The target is a helix-turn-helix protein.

Target sequence: MLNRALFKAELVKNGYTFKSMANEIGISERTFSTRVKTGDFGSSEIDIMVDRLHIKDPRPVFFAQLVT

Starting nanobody, numbered sequentially rather than by an antibody scheme: EVQLVESGGGLVQPGGSLRLSCAASGYTLSRAAMGWYRQAPGKGREFVAAILTPRLIEYADSVKGRFTISRDNSKNTVYLQMNSLRAEDTAVYYCAAAIRGLGAEPYWGQGTQVTVSS

Modelled complex:
């Protein structure tokens, strides 16, 4: 489950827009917007974003249901 | 329906090893984030380890260097290799599966007891 508010905050903190991050992970901005709405990013897309956003614990952002 | 069944728990002396297994049915684990959690008597459930994507593996600080999570997709099974066990590792260990794009709650197994005692 994607935490959209936290995800958007990570983009801003690291100087990304939806357009520039979509380009980074190799999808269109339209597809990226759909991914944000559904929370259904692919594993390779998450891998790239965790690296580019310097995320140390991916669970709160991308896997919120696994946070206890 | 998704079912997770843990096995491999037992009684072991300090410094010993156990390997836990979590076999899944009703869903292909390769498409889920998989984790191990534990709960000691009178305490809350605590994170142990997770495979979040094929490249993203996380461990709790208390188990780093001693525990290894792995997955065998051909057997639809996740493992937790526990080495150098300590008394504080005594707990019921639970397997969890989180499927992207689904509801807020993960699927949980029934748990398997690990007891570390001299």
């Amino acid at each position: 489950m994607l935490n959209r508010a936290l995800f958007k905050a990570e983009l801003v903190k690291n100087g990304y827009t939806f357009k520039s991050m979509a380009n980074e992970i190799g999808i269109s901005e339209r597809t990226f917007s759909t991914r944000v709405k559904t929370g259904d990013f692919g594993s390779s897309e998450i891998d790239i974003m965790v690296d580019r956003l310097h995320i140390k614990d991916p669970r709160p952002v991308f896997f919120a249901q696994l946070v206890t | 329906e998704v079912q997770l069944v843990e096995s491999g728990g037992g009684l072991v002396q300090p410094g010993g090893s156990l390997r836990l297994s979590c076999a899944a049915s009703g869903y292909t684990l390769s498409r889920a984030a998989m984790g191990w959690y534990r709960q000691a008597p009178g305490k809350g459930r605590e994170f142990v380890a997770a495979i979040l994507t094929p490249r993203l593996i996380e461990y709790a600080d208390s188990v780093k260097g001693r525990f290894t999570i792995s997955r065998d997709n051909s057997k639809n099974t996740v493992y937790l290799q526990m080495n150098s066990l300590r008394a504080e590792d005594t707990a019921v260990y639970y397997c969890a599966a989180a499927i992207r794009g689904l509801g807020a709650e993960p699927y949980w197994g029934q748990g398997t007891q690990v007891t570390v005692s001299s």

All structures and binding outcomes here come from computation, not from measurement.

Q: What does Leu52Thr + Thr53Ser + Gly101Gln do to the starting nanobody, our first reference?

A: The variant is predicted to bind far worse. In the reference's CDR2 loop, Leu52 rests against the target's Pro58, Arg59 and Phe63, while Thr53 meets the target's Ser43 and Ile46 and hydrogen-bonds to its Asp47. Gly101, in CDR3, has no regular partner. The variant cannot be placed reliably, so the loss of nonpolar surface in CDR2 is only a plausible cause.

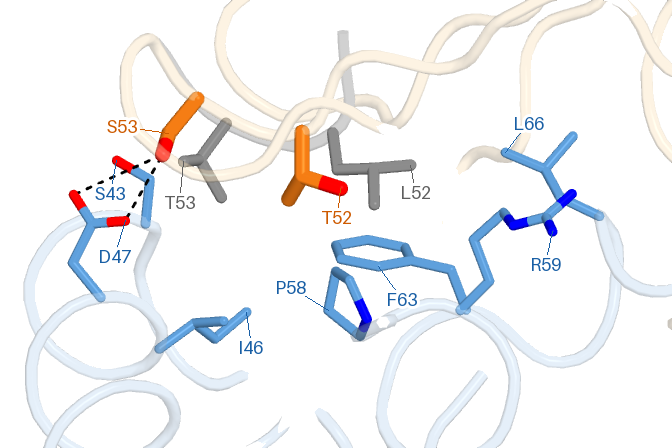
Leu52Thr + Thr53Ser near target Ile46, Asp47, Pro58 and Phe63, with old side chains gray, new ones orange and target residues blue. Dashes in these pictures mark polar contacts in a single prediction; the text follows the consensus of the predictions, so the two can differ.

Q: How does Thr53Pro + Leu56Val + Ile99Trp fare?

A: It is a much poorer predicted binder, with no dependable binding position. Proline removes the hydroxyl that Thr53 offers the target's Asp47, and valine shortens a side chain that reaches target Val50 and Pro58. Tryptophan adds bulk in CDR3, where Ile99 only grazes target Gln65. Any of the three could contribute.

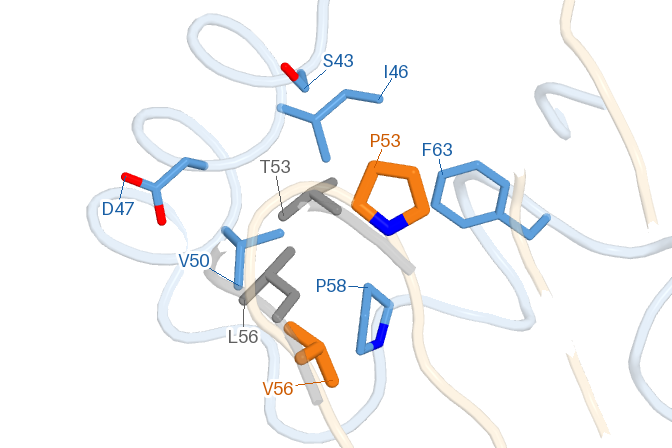
Thr53Pro + Leu56Val beside target Ile46, Asp47, Val50 and Pro58.

Q: What about Arg100Phe alone?

A: This CDR3 mutation is predicted to be very harmful. Arg100 hydrogen-bonds to the target's Ser43 and to the backbone of its Phe41. A phenylalanine side chain can make neither bond, and no convincing complex emerges, suggesting that this patch prefers a long, polar partner.

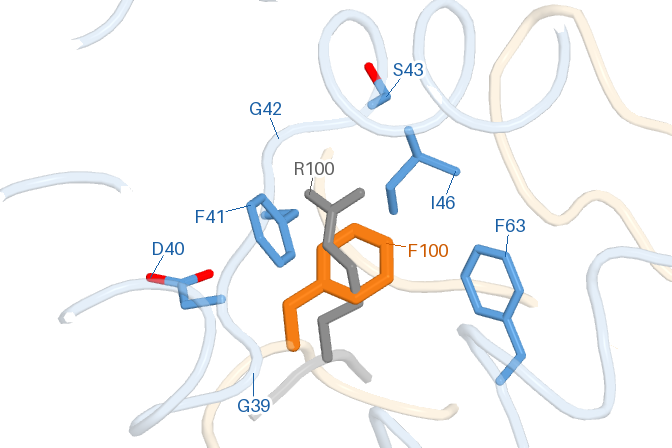
Arg100Phe with target Asp40, Phe41 and Ser43.

Q: What happens with Glu58Tyr?

A: The variant is a better predicted binder and becomes the reference. Glu58, in CDR2, holds a negative charge close to the target's negatively charged Asp57. Tyrosine is neutral and keeps the contact with target Pro58, so relief of repulsion is the likely benefit. The gain comes even though the binder's Leu56 slips away from that proline.

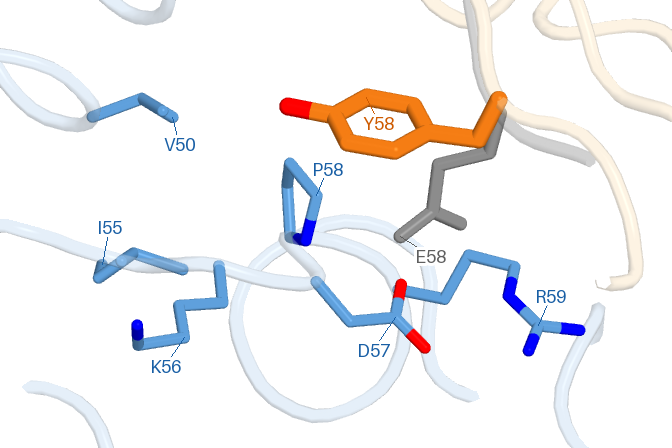
Glu58Tyr next to target Asp57, Pro58 and Arg59.

Q: How does Met34Ile + Ile99Val + Arg100Phe compare with this reference?

A: It is predicted to bind much worse. Position 100 trades a hydrogen bond to the target's Phe41 backbone for glancing contact with its Met1 and Asp40. Val99 loses a faint touch on target Gln65, and position 34, in CDR1, stays off the interface. Elsewhere, binder Ala104 leaves target Met1 and binder Leu56 picks up target Asp47. Arg100Phe is the main suspect, given its effect alone.

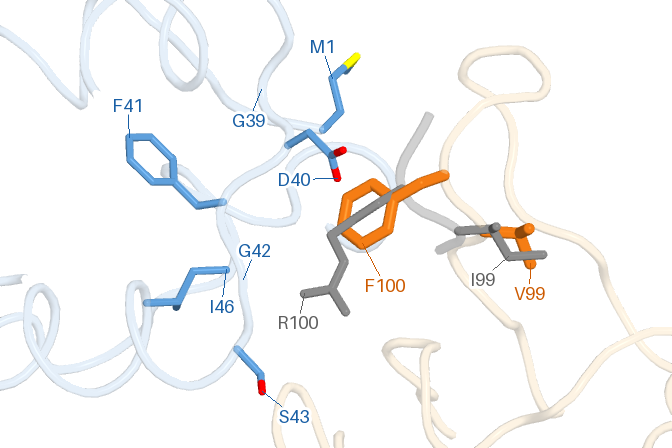
Arg100Phe + Ile99Val near target Met1, Asp40 and Phe41.

Q: What is the effect of Ala33Thr + Leu52Gly + Thr53Val?

A: Together they are predicted to be very harmful, and the binding geometry becomes uncertain. Ala33, in CDR1, and Leu52 both lie against the target's Phe63; here one grows and the other loses its side chain. Valine mimics Thr53's shape but has no hydroxyl for target Asp47. Several neighboring contacts are probably disturbed at once.

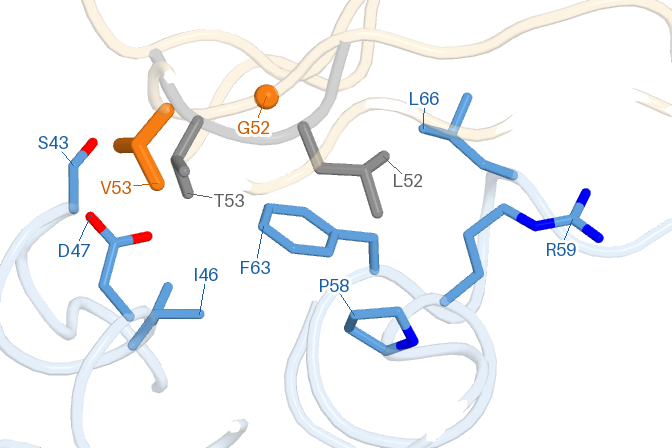
Thr53Val + Leu52Gly, overlaid on the reference pose, with target Asp47, Pro58 and Phe63.

Q: Where does Tyr58Val + Ile99Val + Pro106Val lead?

A: This variant is predicted to bind better, and all three valines carry forward into the reference. Val58 only skims the target from Lys56 to Arg59, where tyrosine sat against Pro58. In CDR3, Val99 gives up a marginal contact with target Gln65, while Val106 leans on that glutamine as proline did. Binder Leu56 gains contact with target Asp47. These small shifts do not clearly explain the improvement.

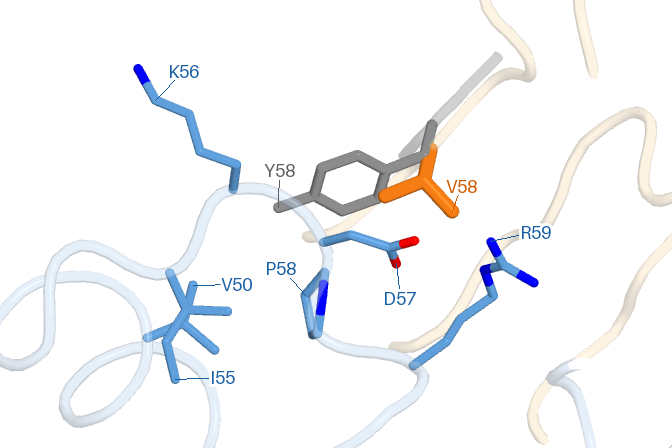
Tyr58Val alongside target Lys56, Asp57, Pro58 and Arg59.

Q: What does Ala33Lys + Val99Pro + Arg100Lys change?

A: It gives a far poorer predicted binder. Lys100 keeps arginine's charge but loses the hydrogen bond to target Ser43 and finds no other partner, hinting that charge alone is not enough. Lys33 still touches target Phe63, and Pro99, though out of contact, may constrain the loop. A new hydrogen bond from the binder's Arg45 backbone to target Thr68 does not compensate.

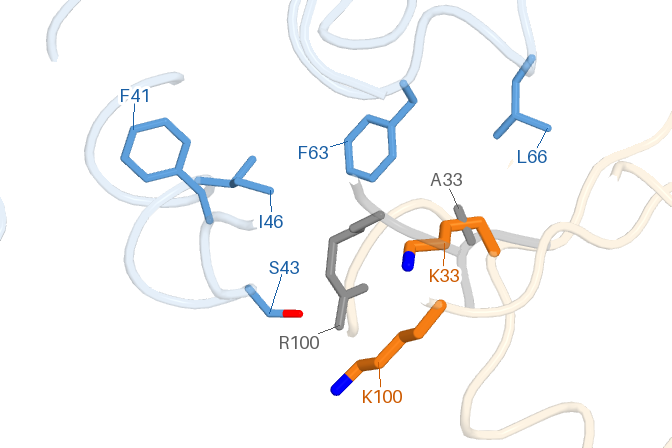
Ala33Lys + Arg100Lys with target Phe41, Ser43 and Phe63.

Q: How about Thr53Ser + Leu102Tyr + Val106Thr?

A: The combination is predicted to bind far worse. Ser53 keeps the hydrogen bond to target Asp47 but, lacking threonine's methyl group, no longer nestles against target Ser43 and Ile46. In CDR3, Tyr102 loses leucine's contact with target Thr38, and Thr106 swaps packing against target Gln65 for a hydrogen bond to its backbone. The missing methyl may matter, but it is not tested alone.

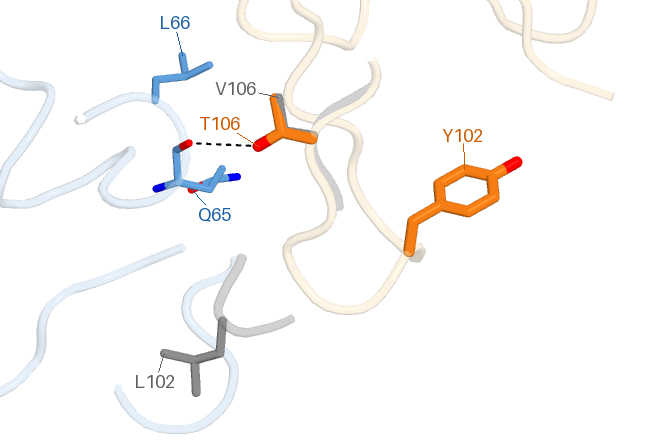
Leu102Tyr + Val106Thr near target Gln65 and Leu66, with the reference superimposed on the variant's pose.

Q: Does Ala32Met make a difference?

A: It is predicted to be harmless but brings no gain, so the reference stays. Neither side chain at this CDR1 position engages the target consistently, which may be why the extra bulk is tolerated.

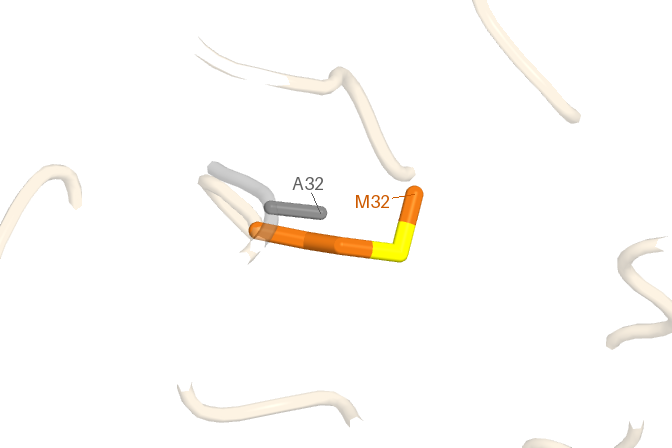
Ala32Met, with no target residue near enough to draw.

Q: What comes of Thr53Lys + Leu56Asp + Leu102Phe?

A: The result is a much poorer predicted binder whose placement is unclear. Lysine may be too long for Thr53's niche beside target Ser43 and Ile46. Leu56 lies against target Asp47 and Val50, so aspartate would face a like charge and a nonpolar group. Phenylalanine enlarges the side chain that meets target Thr38. Their separate effects are unknown.

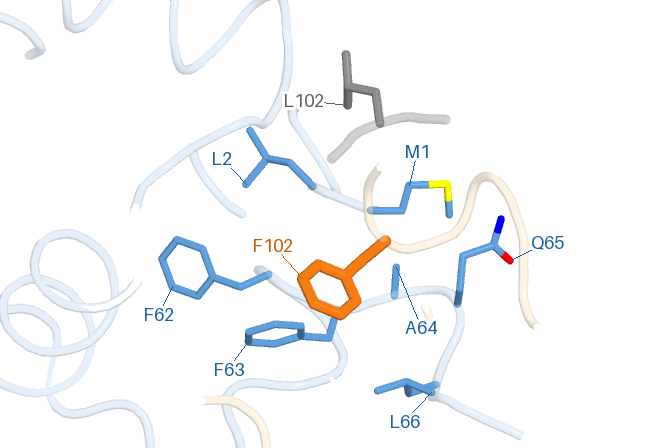
Leu102Phe, overlaid on the reference pose, with target Met1, Phe63 and Gln65.

Q: What does the lone mutation Leu56Ile do?

A: The variant is predicted to bind about as well as the reference, which keeps its leucine. Isoleucine preserves the contacts with target Asp47 and Val50 and adds target Pro58. Either branched, nonpolar side chain seems to serve here.

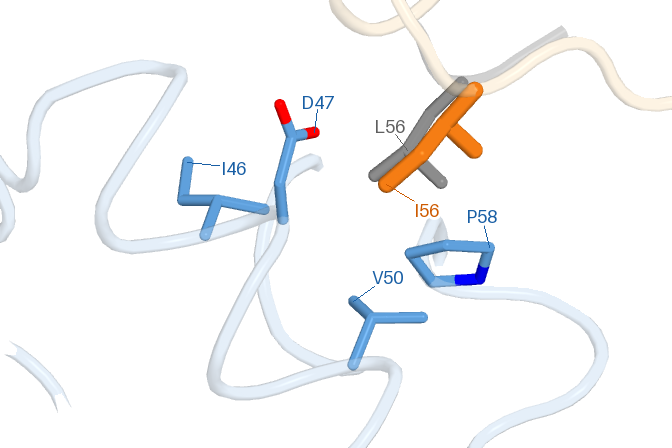
Leu56Ile among target Ile46, Asp47, Val50 and Pro58.

Q: How does the design respond to Ala33Asp + Leu52Tyr + Thr53Tyr?

A: These mutations are predicted to be very harmful, leaving no trustworthy arrangement of the complex. Aspartate would put a charge where Ala33 touches the target's Phe63 ring. The tyrosines would need extra room where Leu52 and Thr53 already fit against the target. Crowding and buried charge are both reasonable guesses.

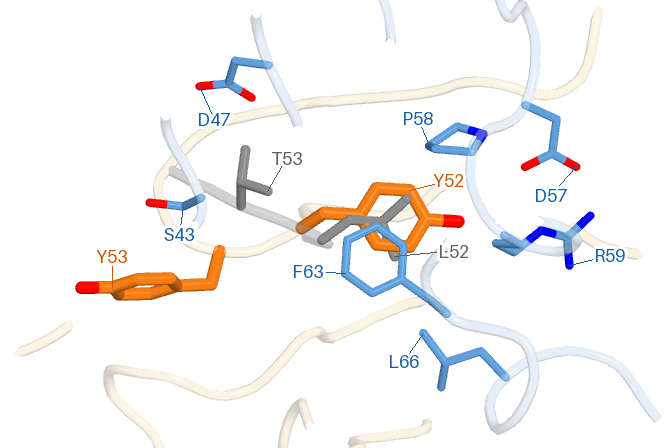
Leu52Tyr + Thr53Tyr near target Ser43, Asp47, Pro58 and Phe63.

Q: And Thr53Val + Arg55Ala + Val99Tyr?

A: This set is predicted to bind much worse. Val53 still touches target Ser43 but loses target Ile46 and the hydrogen bond to Asp47. That same aspartate barely meets Ala55, where CDR2's Arg55 lay against it, and parts from binder Leu56. Tyr99 adds a backbone hydrogen bond to target Gln65, apparently too little to offset the losses in CDR2.

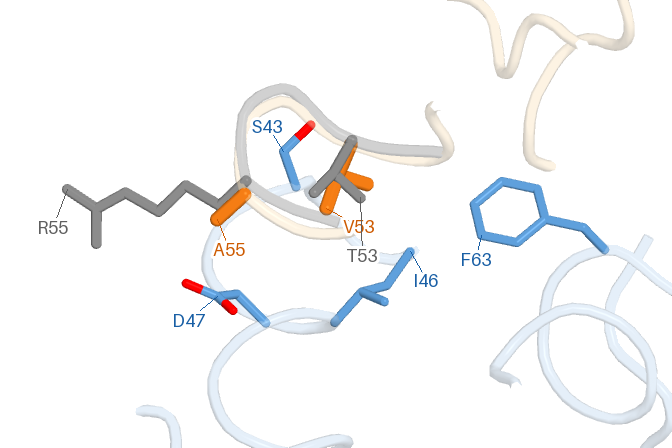
Thr53Val + Arg55Ala beside target Ser43, Ile46 and Asp47.

Q: What does Met34Ile do by itself?

A: It is predicted to be harmless, and the reference is unchanged. Neither residue makes lasting contact with the target. This supports the idea that Met34Ile was a bystander when it accompanied Arg100Phe.

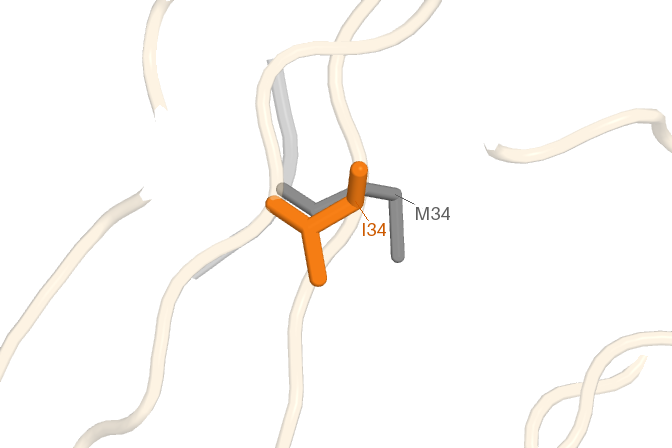
Met34Ile, with no target residue within drawing range.

Q: How does Ala33Ser + Ile57Thr + Val58Asp turn out?

A: It is a far poorer predicted binder. Asp58 forms a salt bridge with target Arg59, but also restores a negative charge near target Asp57. Ser33 keeps the contact with target Phe63, and position 57, in CDR2, remains uninvolved. Repulsion would fit the earlier benefit of replacing Glu58, though the two new hydroxyl-bearing residues may have costs of their own.

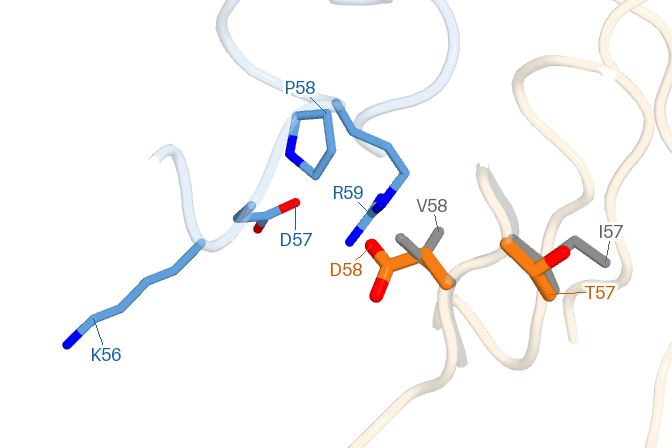
Val58Asp + Ile57Thr with target Lys56, Asp57, Pro58 and Arg59.

Q: What follows from Gly101Asp?

A: Predicted binding is about the same, and the mutation is not kept. Gly101 now brushes the target's Met1, Thr38, Gly39 and Asp40, whereas Asp101 has no consistent contact. Those light touches appear to count for little.

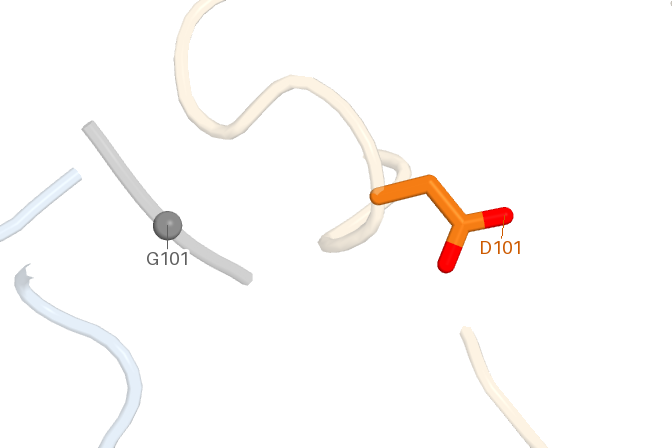
Gly101Asp, with the reference superimposed on the variant's pose and no target residue close enough to show.

Q: What is the outcome of Ala32Leu + Met34Ile + Leu102Glu?

A: The trio is predicted to be helpful and joins the reference. Positions 32 and 34 stay clear of the target, and Glu102 gives up leucine's contact with target Thr38. Next door, the backbone of binder Gly103 gains a hydrogen bond to target Gln65. CDR3 may be settling differently, but no single mutation can take the credit.

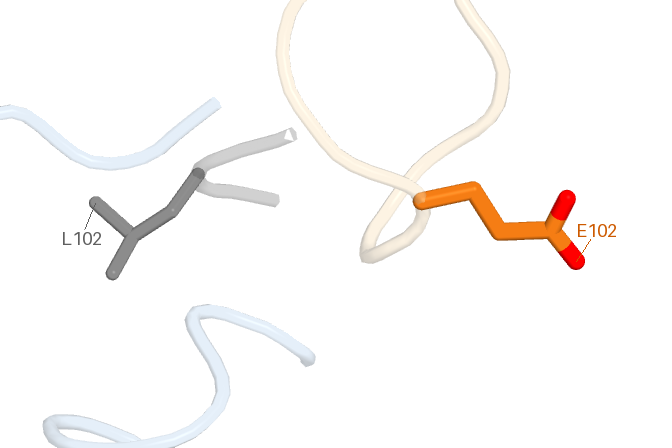
Leu102Glu, with the reference superimposed on the variant's pose and no target residue in range.

That variant is the best overall: a far better predicted binder than the start, with a confidently modelled interface. It carries Ala32Leu + Met34Ile + Glu58Val + Ile99Val + Leu102Glu + Pro106Val.

Final sequence: EVQLVESGGGLVQPGGSLRLSCAASGYTLSRLAIGWYRQAPGKGREFVAAILTPRLIVYADSVKGRFTISRDNSKNTVYLQMNSLRAEDTAVYYCAAAVRGEGAEVYWGQGTQVTVSS

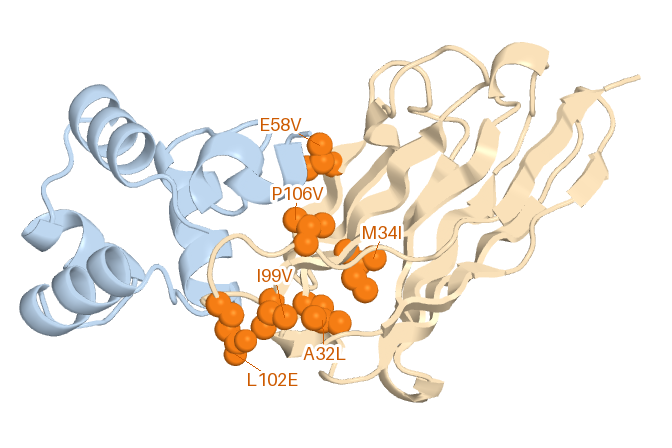
The whole final complex, with the target pale blue, the binder pale orange and side chains that differ from the start as orange spheres.

For this target, the predictions favor keeping the core of the interface intact. That means a small Ala33 and a nonpolar Leu52 against the target's Phe63, with Leu52 also reaching its Pro58 and Arg59. Thr53 supplies both compact packing and a hydrogen bond on the target helix bearing Ser43, Ile46 and Asp47, supported by Arg55 and a leucine or isoleucine at binder position 56. Every variant that alters binder position 33, 52 or 53 is predicted to bind far worse, though always with other mutations present.

In CDR3, the predictions favor arginine at position 100, beside target Ser43. Ala98, the Gly103 backbone and Val106 gather around target Gln65, and Ala104 meets target Met1. From the framework, Tyr37 hydrogen-bonds to the target's Leu66 backbone and Phe47 lies against its Arg59.

The room for change lies at the edges, where binder positions 32, 34, 101 and 102 accept some substitutions and position 58 does best with an uncharged side chain. The predictions argue against a negative charge near target Asp57, against phenylalanine in place of Arg100, and against shrinking or enlarging the closely fitted Leu52 and Thr53.